Designing a minibinder against a SnoaL-like domain protein

The starting design is a helical minibinder of 79 residues that rests its second and fourth helices against a SnoaL-like domain protein from Rosistilla oblonga. Every structure here is predicted, and every binding outcome is inferred from those predictions rather than measured.

Target sequence: MSQFSDSPLLQKTREFVERVVNKGEFVEVMQDYFDDNEYVQIEGDGRTLNSKQEIIDFEVDALKSVTKYHGGTIGAIGVAQDDGNGNGVTMAEYSFSYDTTDGKTVVLEETQIAKWKNGKMVYNRYYFNPNA

Starting binder sequence: MSAAEAIEEAEGFDPDDPESLVDAAHILAKFYYNKGDAGFDEEDREAFIELLREMIEHLEEFGLDGPAEQAARLLARVQ

Modelled complex:
Amino acid sequence: MSQFSDSPLLQKTREFVERVVNKGEFVEVMQDYFDDNEYVQIEGDGRTLNSKQEIIDFEVDALKSVTKYHGGTIGAIGVAQDDGNGNGVTMAEYSFSYDTTDGKTVVLEETQIAKWKNGKMVYNRYYFNPNA
Amino acid sequence: MSAAEAIEEAEGFDPDDPESLVDAAHILAKFYYNKGDAGFDEEDREAFIELLREMIEHLEEFGLDGPAEQAARLLARVQ
């Protein structure tokens, strides 16, 4: 079994998830990790977002209603493929919670499958618990 | 939208209206996260930073912790 601690994409995935969950850098990671030209995202409900700009716009709009970020937990992180040149497939499991302007607390439990090309994410598929 | 246009629109905020503050911060965030540093000349960057600092102060005065933290992260990236 290969030493997964040697995977550059695994290391980038740890950094990505740390920035999201523990630092609340939701949009900043999109700016830094998503490919400018070839980016597709599939949400947990099956909706597709077909560009980096579209997902950034969506997330900035969604953050407008967030009144408090509570952080969360980081679960399993893995690499399925890594060619050592920035191409591969990773996965990450995490959760976080936040309060919204309507006075509710939202908990999101999410798993991300990411495909990478030349060191940037070109595809993300999210799976989540709809009853969290 | 240009940097100058985003700044002009956001400068129209009402400092006594928390919804207006959040709307203005949102305009600045959308501009920067899409355009990055390439969206600015130096004078526009300085104006953007100054406006964002003013808005953070107002957001904090209203106790809007979420929006204030979001604006502070944006400021840290622009500086």

On binder helix 2, D23 and K30 form salt bridges with target K64 and D61, while Y33 lies against target V27 and E28. On helix 4, R73 and R77 pair with target E28 and D32. All mutations are in the binder, and each variant is built on and compared with the best design so far, called the reference.

H26R replaces a histidine that touches target V60, D61 and K64, and Y33H replaces the tyrosine on target V27 and E28. The variant shows greatly reduced predicted binding. It has no reliable pose, so contacts cannot explain the loss.

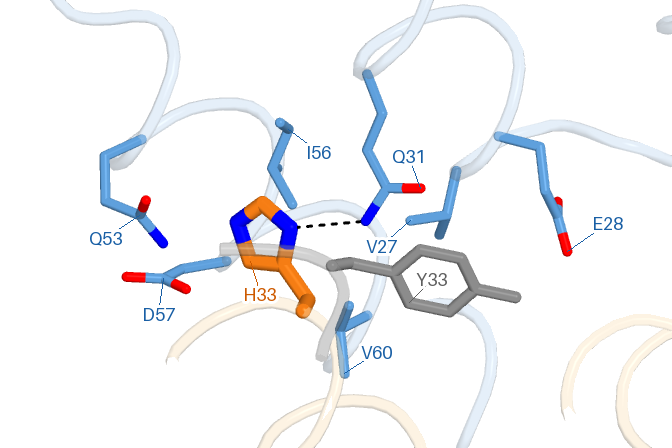
Y33H is shown with the old side chain gray, the new one orange and target residues, including V27, E28 and I56, blue. Each close-up shows one of several predicted models, with close polar atoms joined by dashes; some don't hold up in repeat predictions, and the text doesn't count them.

H26W and Y33L change the same residues, which hydrogen-bond to target D61 and E28 respectively. Due to these mutations, the modelled interaction is undermined. Both new side chains find nonpolar contacts, including target V27, but these probably fail to make up for the lost hydrogen bonds.

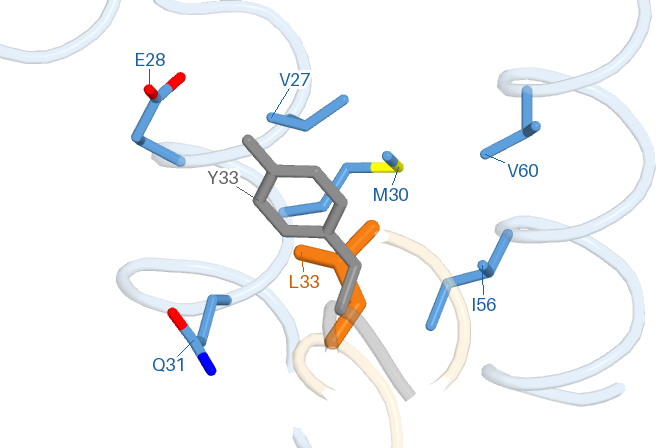
Y33L is shown with target V27, M30, Q31 and I56.

D23A removes the charge paired with target K64, and D65S alters a residue with no stable contact. Should they be adopted, the target is expected to be held more weakly. A23 only grazes target K64, and binder V22 loses it too, suggesting that the salt bridge helps position this lysine.

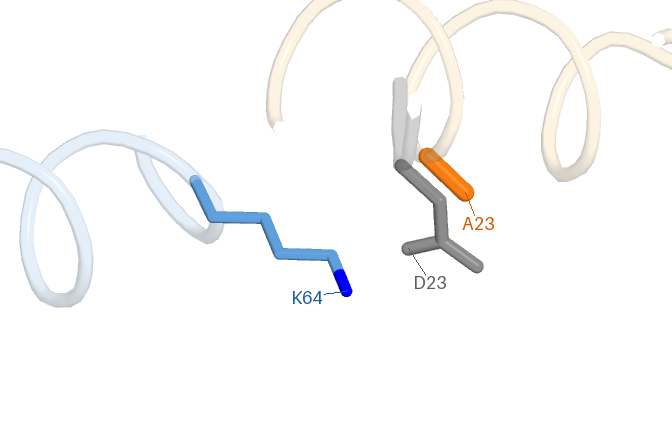
D23A is shown beside target K64.

D23Q swaps the partner of target K64 for an amide, while L74K adds charge at a position without lasting contacts. The variant shows sharply reduced predicted binding. The missing salt bridge may contribute, but no dependable pose emerges to confirm this.

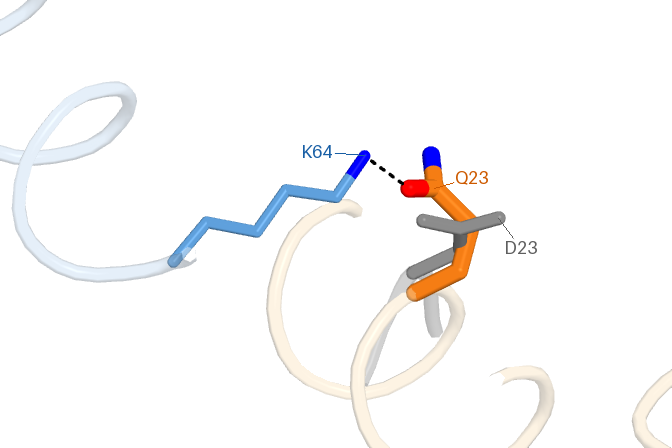
D23Q is shown beside target K64.

Y32H alters a residue whose backbone bonds to target Q31, and Y33H changes the ring on target V27 and E28. Due to this pair, the predicted interaction is severely undermined. The binder's placement becomes uncertain. Y33H has now appeared in two such variants, though never alone.

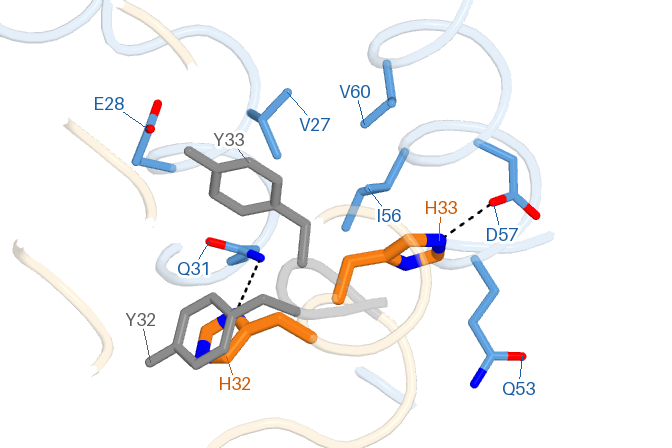
Y32H and Y33H are shown with target V27, E28 and Q31.

K30N replaces the lysine that lies across target D57 and V60 and pairs with D61, while D65Q changes an unengaged residue. With both adopted, the target is predicted to be held more weakly. N30 hydrogen-bonds to target D57, and Q65 merely brushes target T67. A short, neutral side chain probably suits this acidic patch less well.

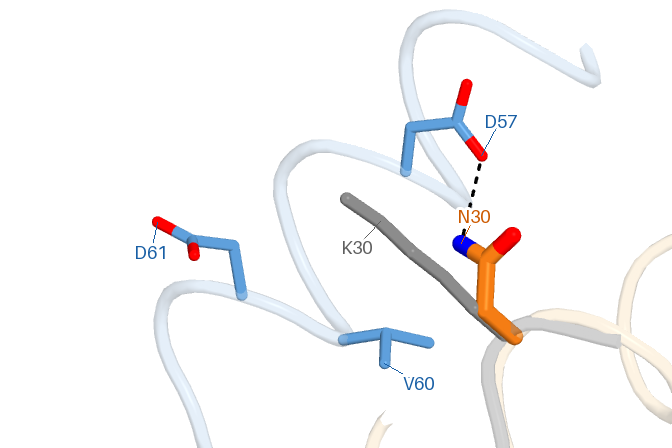
K30N is shown with target D57, V60 and D61.

L74M changes a residue with no steady partner, and R77A truncates the arginine that engages target E28, Q31 and D32. The variant shows much weaker computed binding. Neither new residue holds the target, and binder Q70 loses its bond to the backbone of target L63. Removing a positive charge from between two acids is the likely cost.

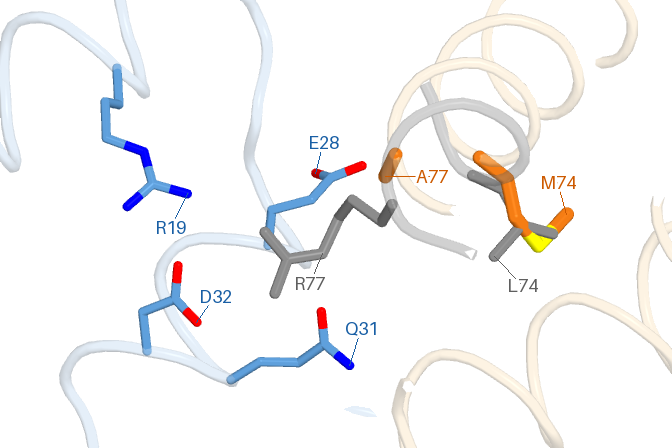
R77A and L74M are shown with target R19, E28, Q31 and D32.

Y32N alters the residue bonded to target Q31, and R73S removes a salt bridge to target E28. Due to these mutations, the modelled interaction is badly weakened. No trustworthy pose results, leaving the cause unresolved.

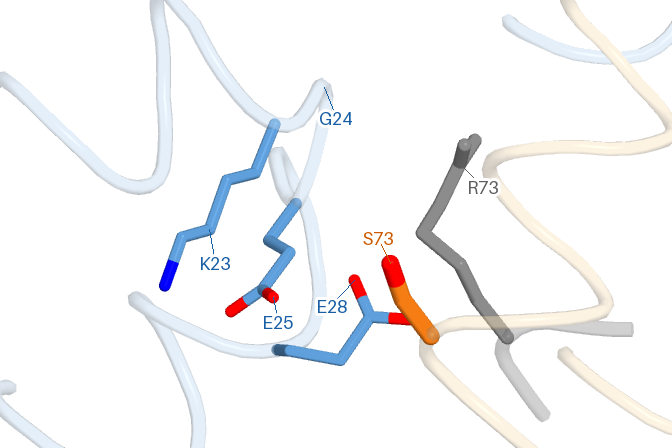
R73S is shown with target G24, E25 and E28.

Q70Y replaces a glutamine that touches target L63 and bonds to its backbone, while R73A removes an arginine paired with target E28. Should both be adopted, the predicted hold will be far weaker. The binder shifts, with Y70 reaching target V27, V60 and L63 and A73 scarcely meeting E28. The new packing apparently cannot offset the lost salt bridge and loosened helix 2 contacts.

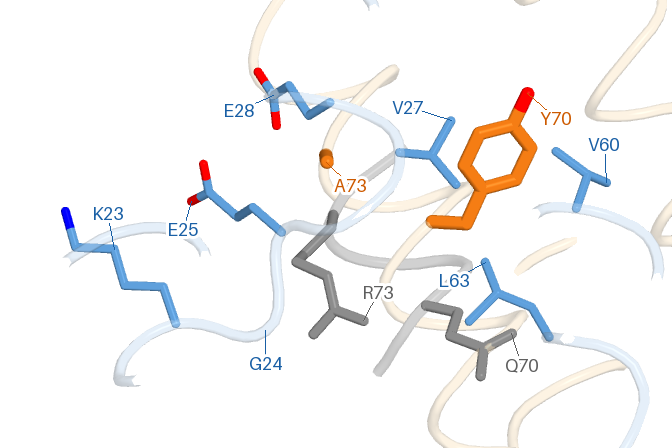
Q70Y and R73A are shown with target V27, E28, V60 and L63.

D65E lengthens an unengaged acid, and G66F adds a ring to a glycine that bonds backbone to backbone with target T67. The variant shows greatly improved predicted binding and becomes the reference. F66 settles against target L63, V66, T67 and Y69, while E65 finds no steady partner. Binder Y33 gains target Q31 and I56, although binder Q70 releases target L63. Burial of the ring is the likeliest benefit, but the mutations are not tested separately.

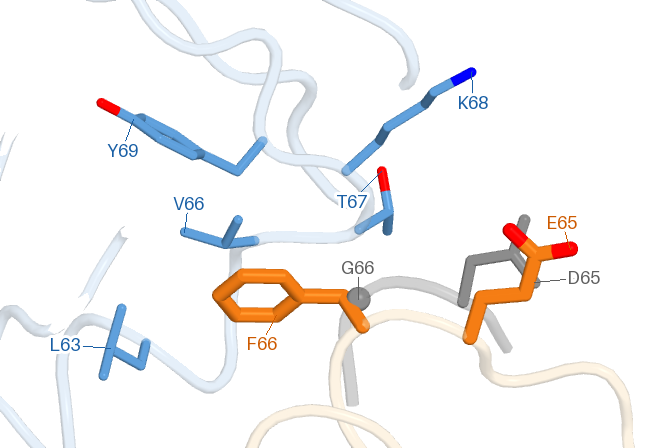
G66F and D65E are shown with target L63, V66, T67 and Y69.

Y33T shrinks the residue now spanning target V27, E28, Q31 and I56, and R77L removes the salt bridge to target D32. Due to this pair, the computed interaction is strongly undermined. T33 keeps target I56 and bonds through its backbone to target Q53, while L77 only skims target Q31. Lost aromatic packing and lost charge may both matter.

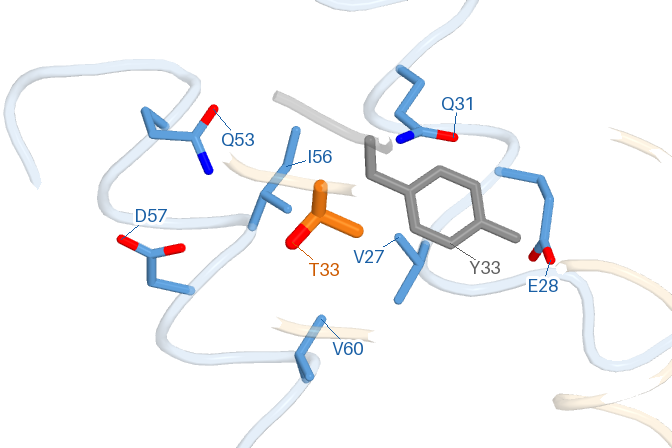
Y33T is shown with target V27, E28, Q53 and I56.

H58S in helix 3 and P67Q in helix 4 replace residues without stable target contacts. With both adopted, the target is predicted to be held more tightly, and this variant becomes the reference. Q67 hydrogen-bonds to the backbone of target L63 and V66, and binder F66 now reaches target F26. Glutamine offers hydrogen-bond donors that proline lacks, a plausible explanation, though S58 could help indirectly.

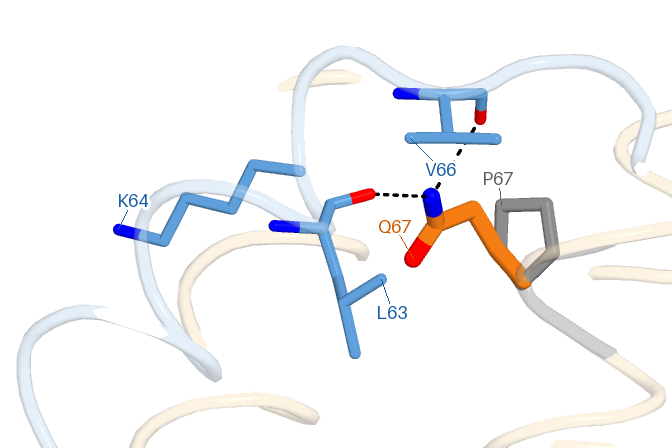
P67Q is shown with target L63, K64 and V66.

Y32T changes the residue bonded to target Q31, and N34S shortens one that touches target Q53 and I56 and bonds to D57. The variant shows reduced predicted binding. T32 loses its contact and S34 hardly reaches target Q53, which probably loosens this end of helix 2.

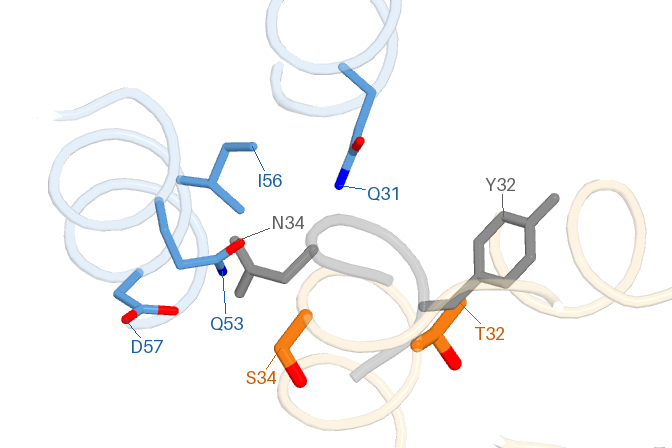
N34S and Y32T are shown with target Q31, Q53, I56 and D57.

M1R changes the unengaged first residue, and A29E replaces an alanine resting on target V60. Due to these mutations, the modelled interaction is greatly weakened. R1 finds no partner and E29 makes only glancing contact with the valine, whose nonpolar surface is probably a poor neighbor for a carboxylate.

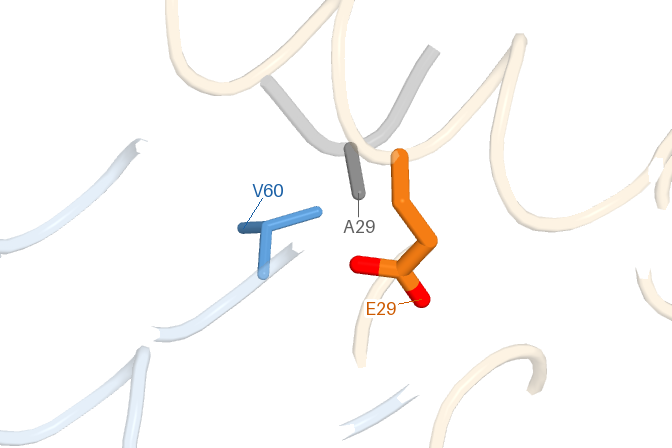
A29E is shown beside target V60.

M55L in helix 3 and L64S in the following loop alter residues with no lasting target contact. Should they be adopted, the target is expected to be held about as tightly, so the reference stays. S64 meets target T67 and binder F66 gains a backbone bond to it, while binder A29 leaves target V60. These changes may cancel out.

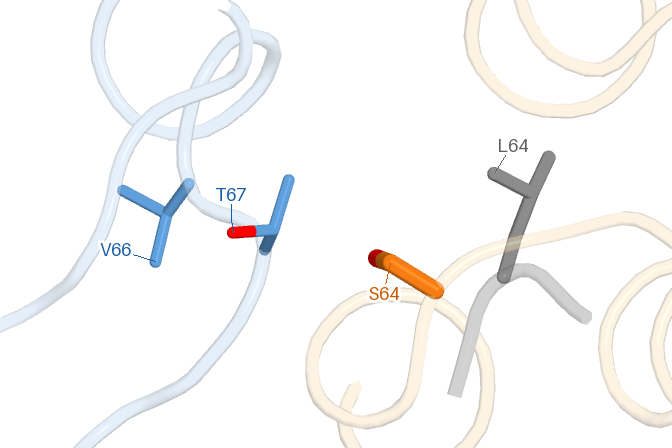
L64S is shown with target V66 and T67.

H26W enlarges a histidine that now touches target V60 and K64 and bonds to the V60 backbone, while R77Y replaces the partner of target D32. The variant shows much poorer predicted binding. W26 spreads onto target V27 and L63, and Y77 bonds to target R19 and E25. The loss of salt bridges to target D32 and D61 may outweigh these gains, even though binder K30 switches to target D57.

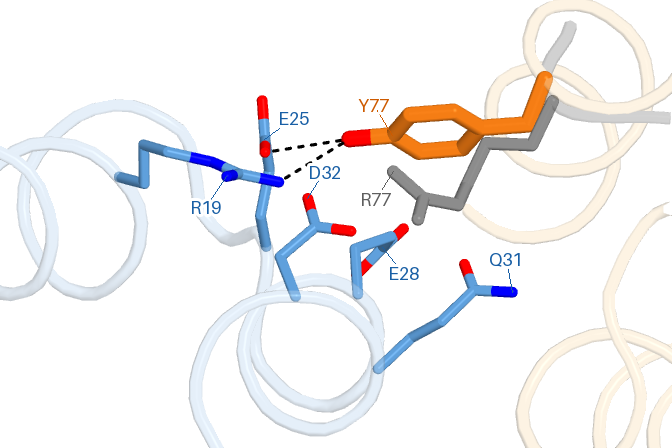
R77Y is shown with target R19, E25, E28 and D32.

H26A trims the histidine on target V60 and K64, and L64S again changes the unengaged loop leucine. Due to this pair, the predicted interaction is reinforced, and the variant becomes the reference. A26 keeps target K64, S64 and the F66 backbone engage target T67, and binder Y33 bonds to target E28. Because L64S brings no net gain alongside M55L, the smaller residue at 26 probably helps, perhaps by easing crowding.

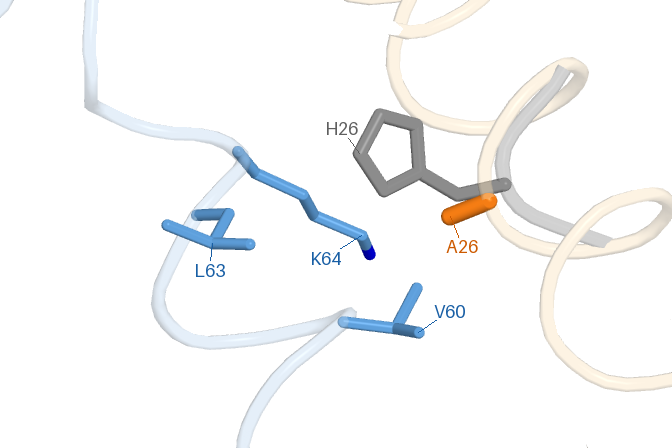
H26A is shown with target V60, L63 and K64.

This variant is the best overall. It carries H26A, H58S, L64S, D65E, G66F and P67Q, and is predicted to bind far better than the starting design.

Final binder sequence: MSAAEAIEEAEGFDPDDPESLVDAAAILAKFYYNKGDAGFDEEDREAFIELLREMIESLEEFGSEFQAEQAARLLARVQ

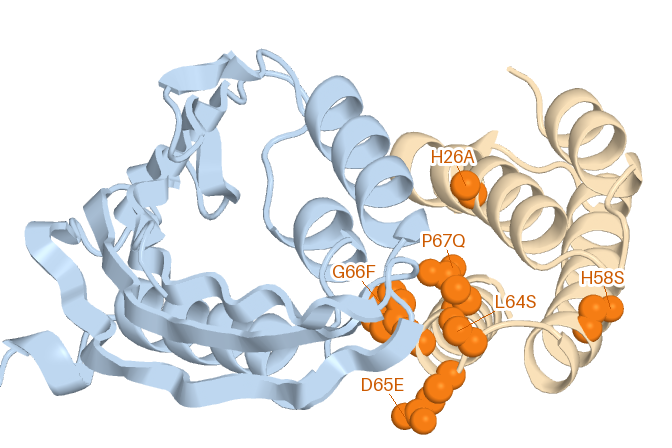
The final complex is shown with the target pale blue, the binder pale orange and side chains that differ from the start as orange spheres.

Near the start of binder helix 4, the predictions favor phenylalanine at 66 against target F26, L63, V66 and Y69, with glutamine at 67 bonding to the target backbone and serine at 64 beside target T67. Along helix 2, they favor small residues at 26 and 29, tyrosines at 32 and 33, and asparagine at 34 facing target D57. They also favor complementary charges: an acid at 23 for target K64, lysine at 30 for target D61, and arginines at 73 and 77 for target E28 and D32.

The predictions argue against neutralizing those charges, enlarging residue 26, placing an acid against target V60 or shrinking residues 32 to 34. Since the mutations come in pairs, each preference is an inference, but new contacts pay off here only in variants that keep the existing salt bridges.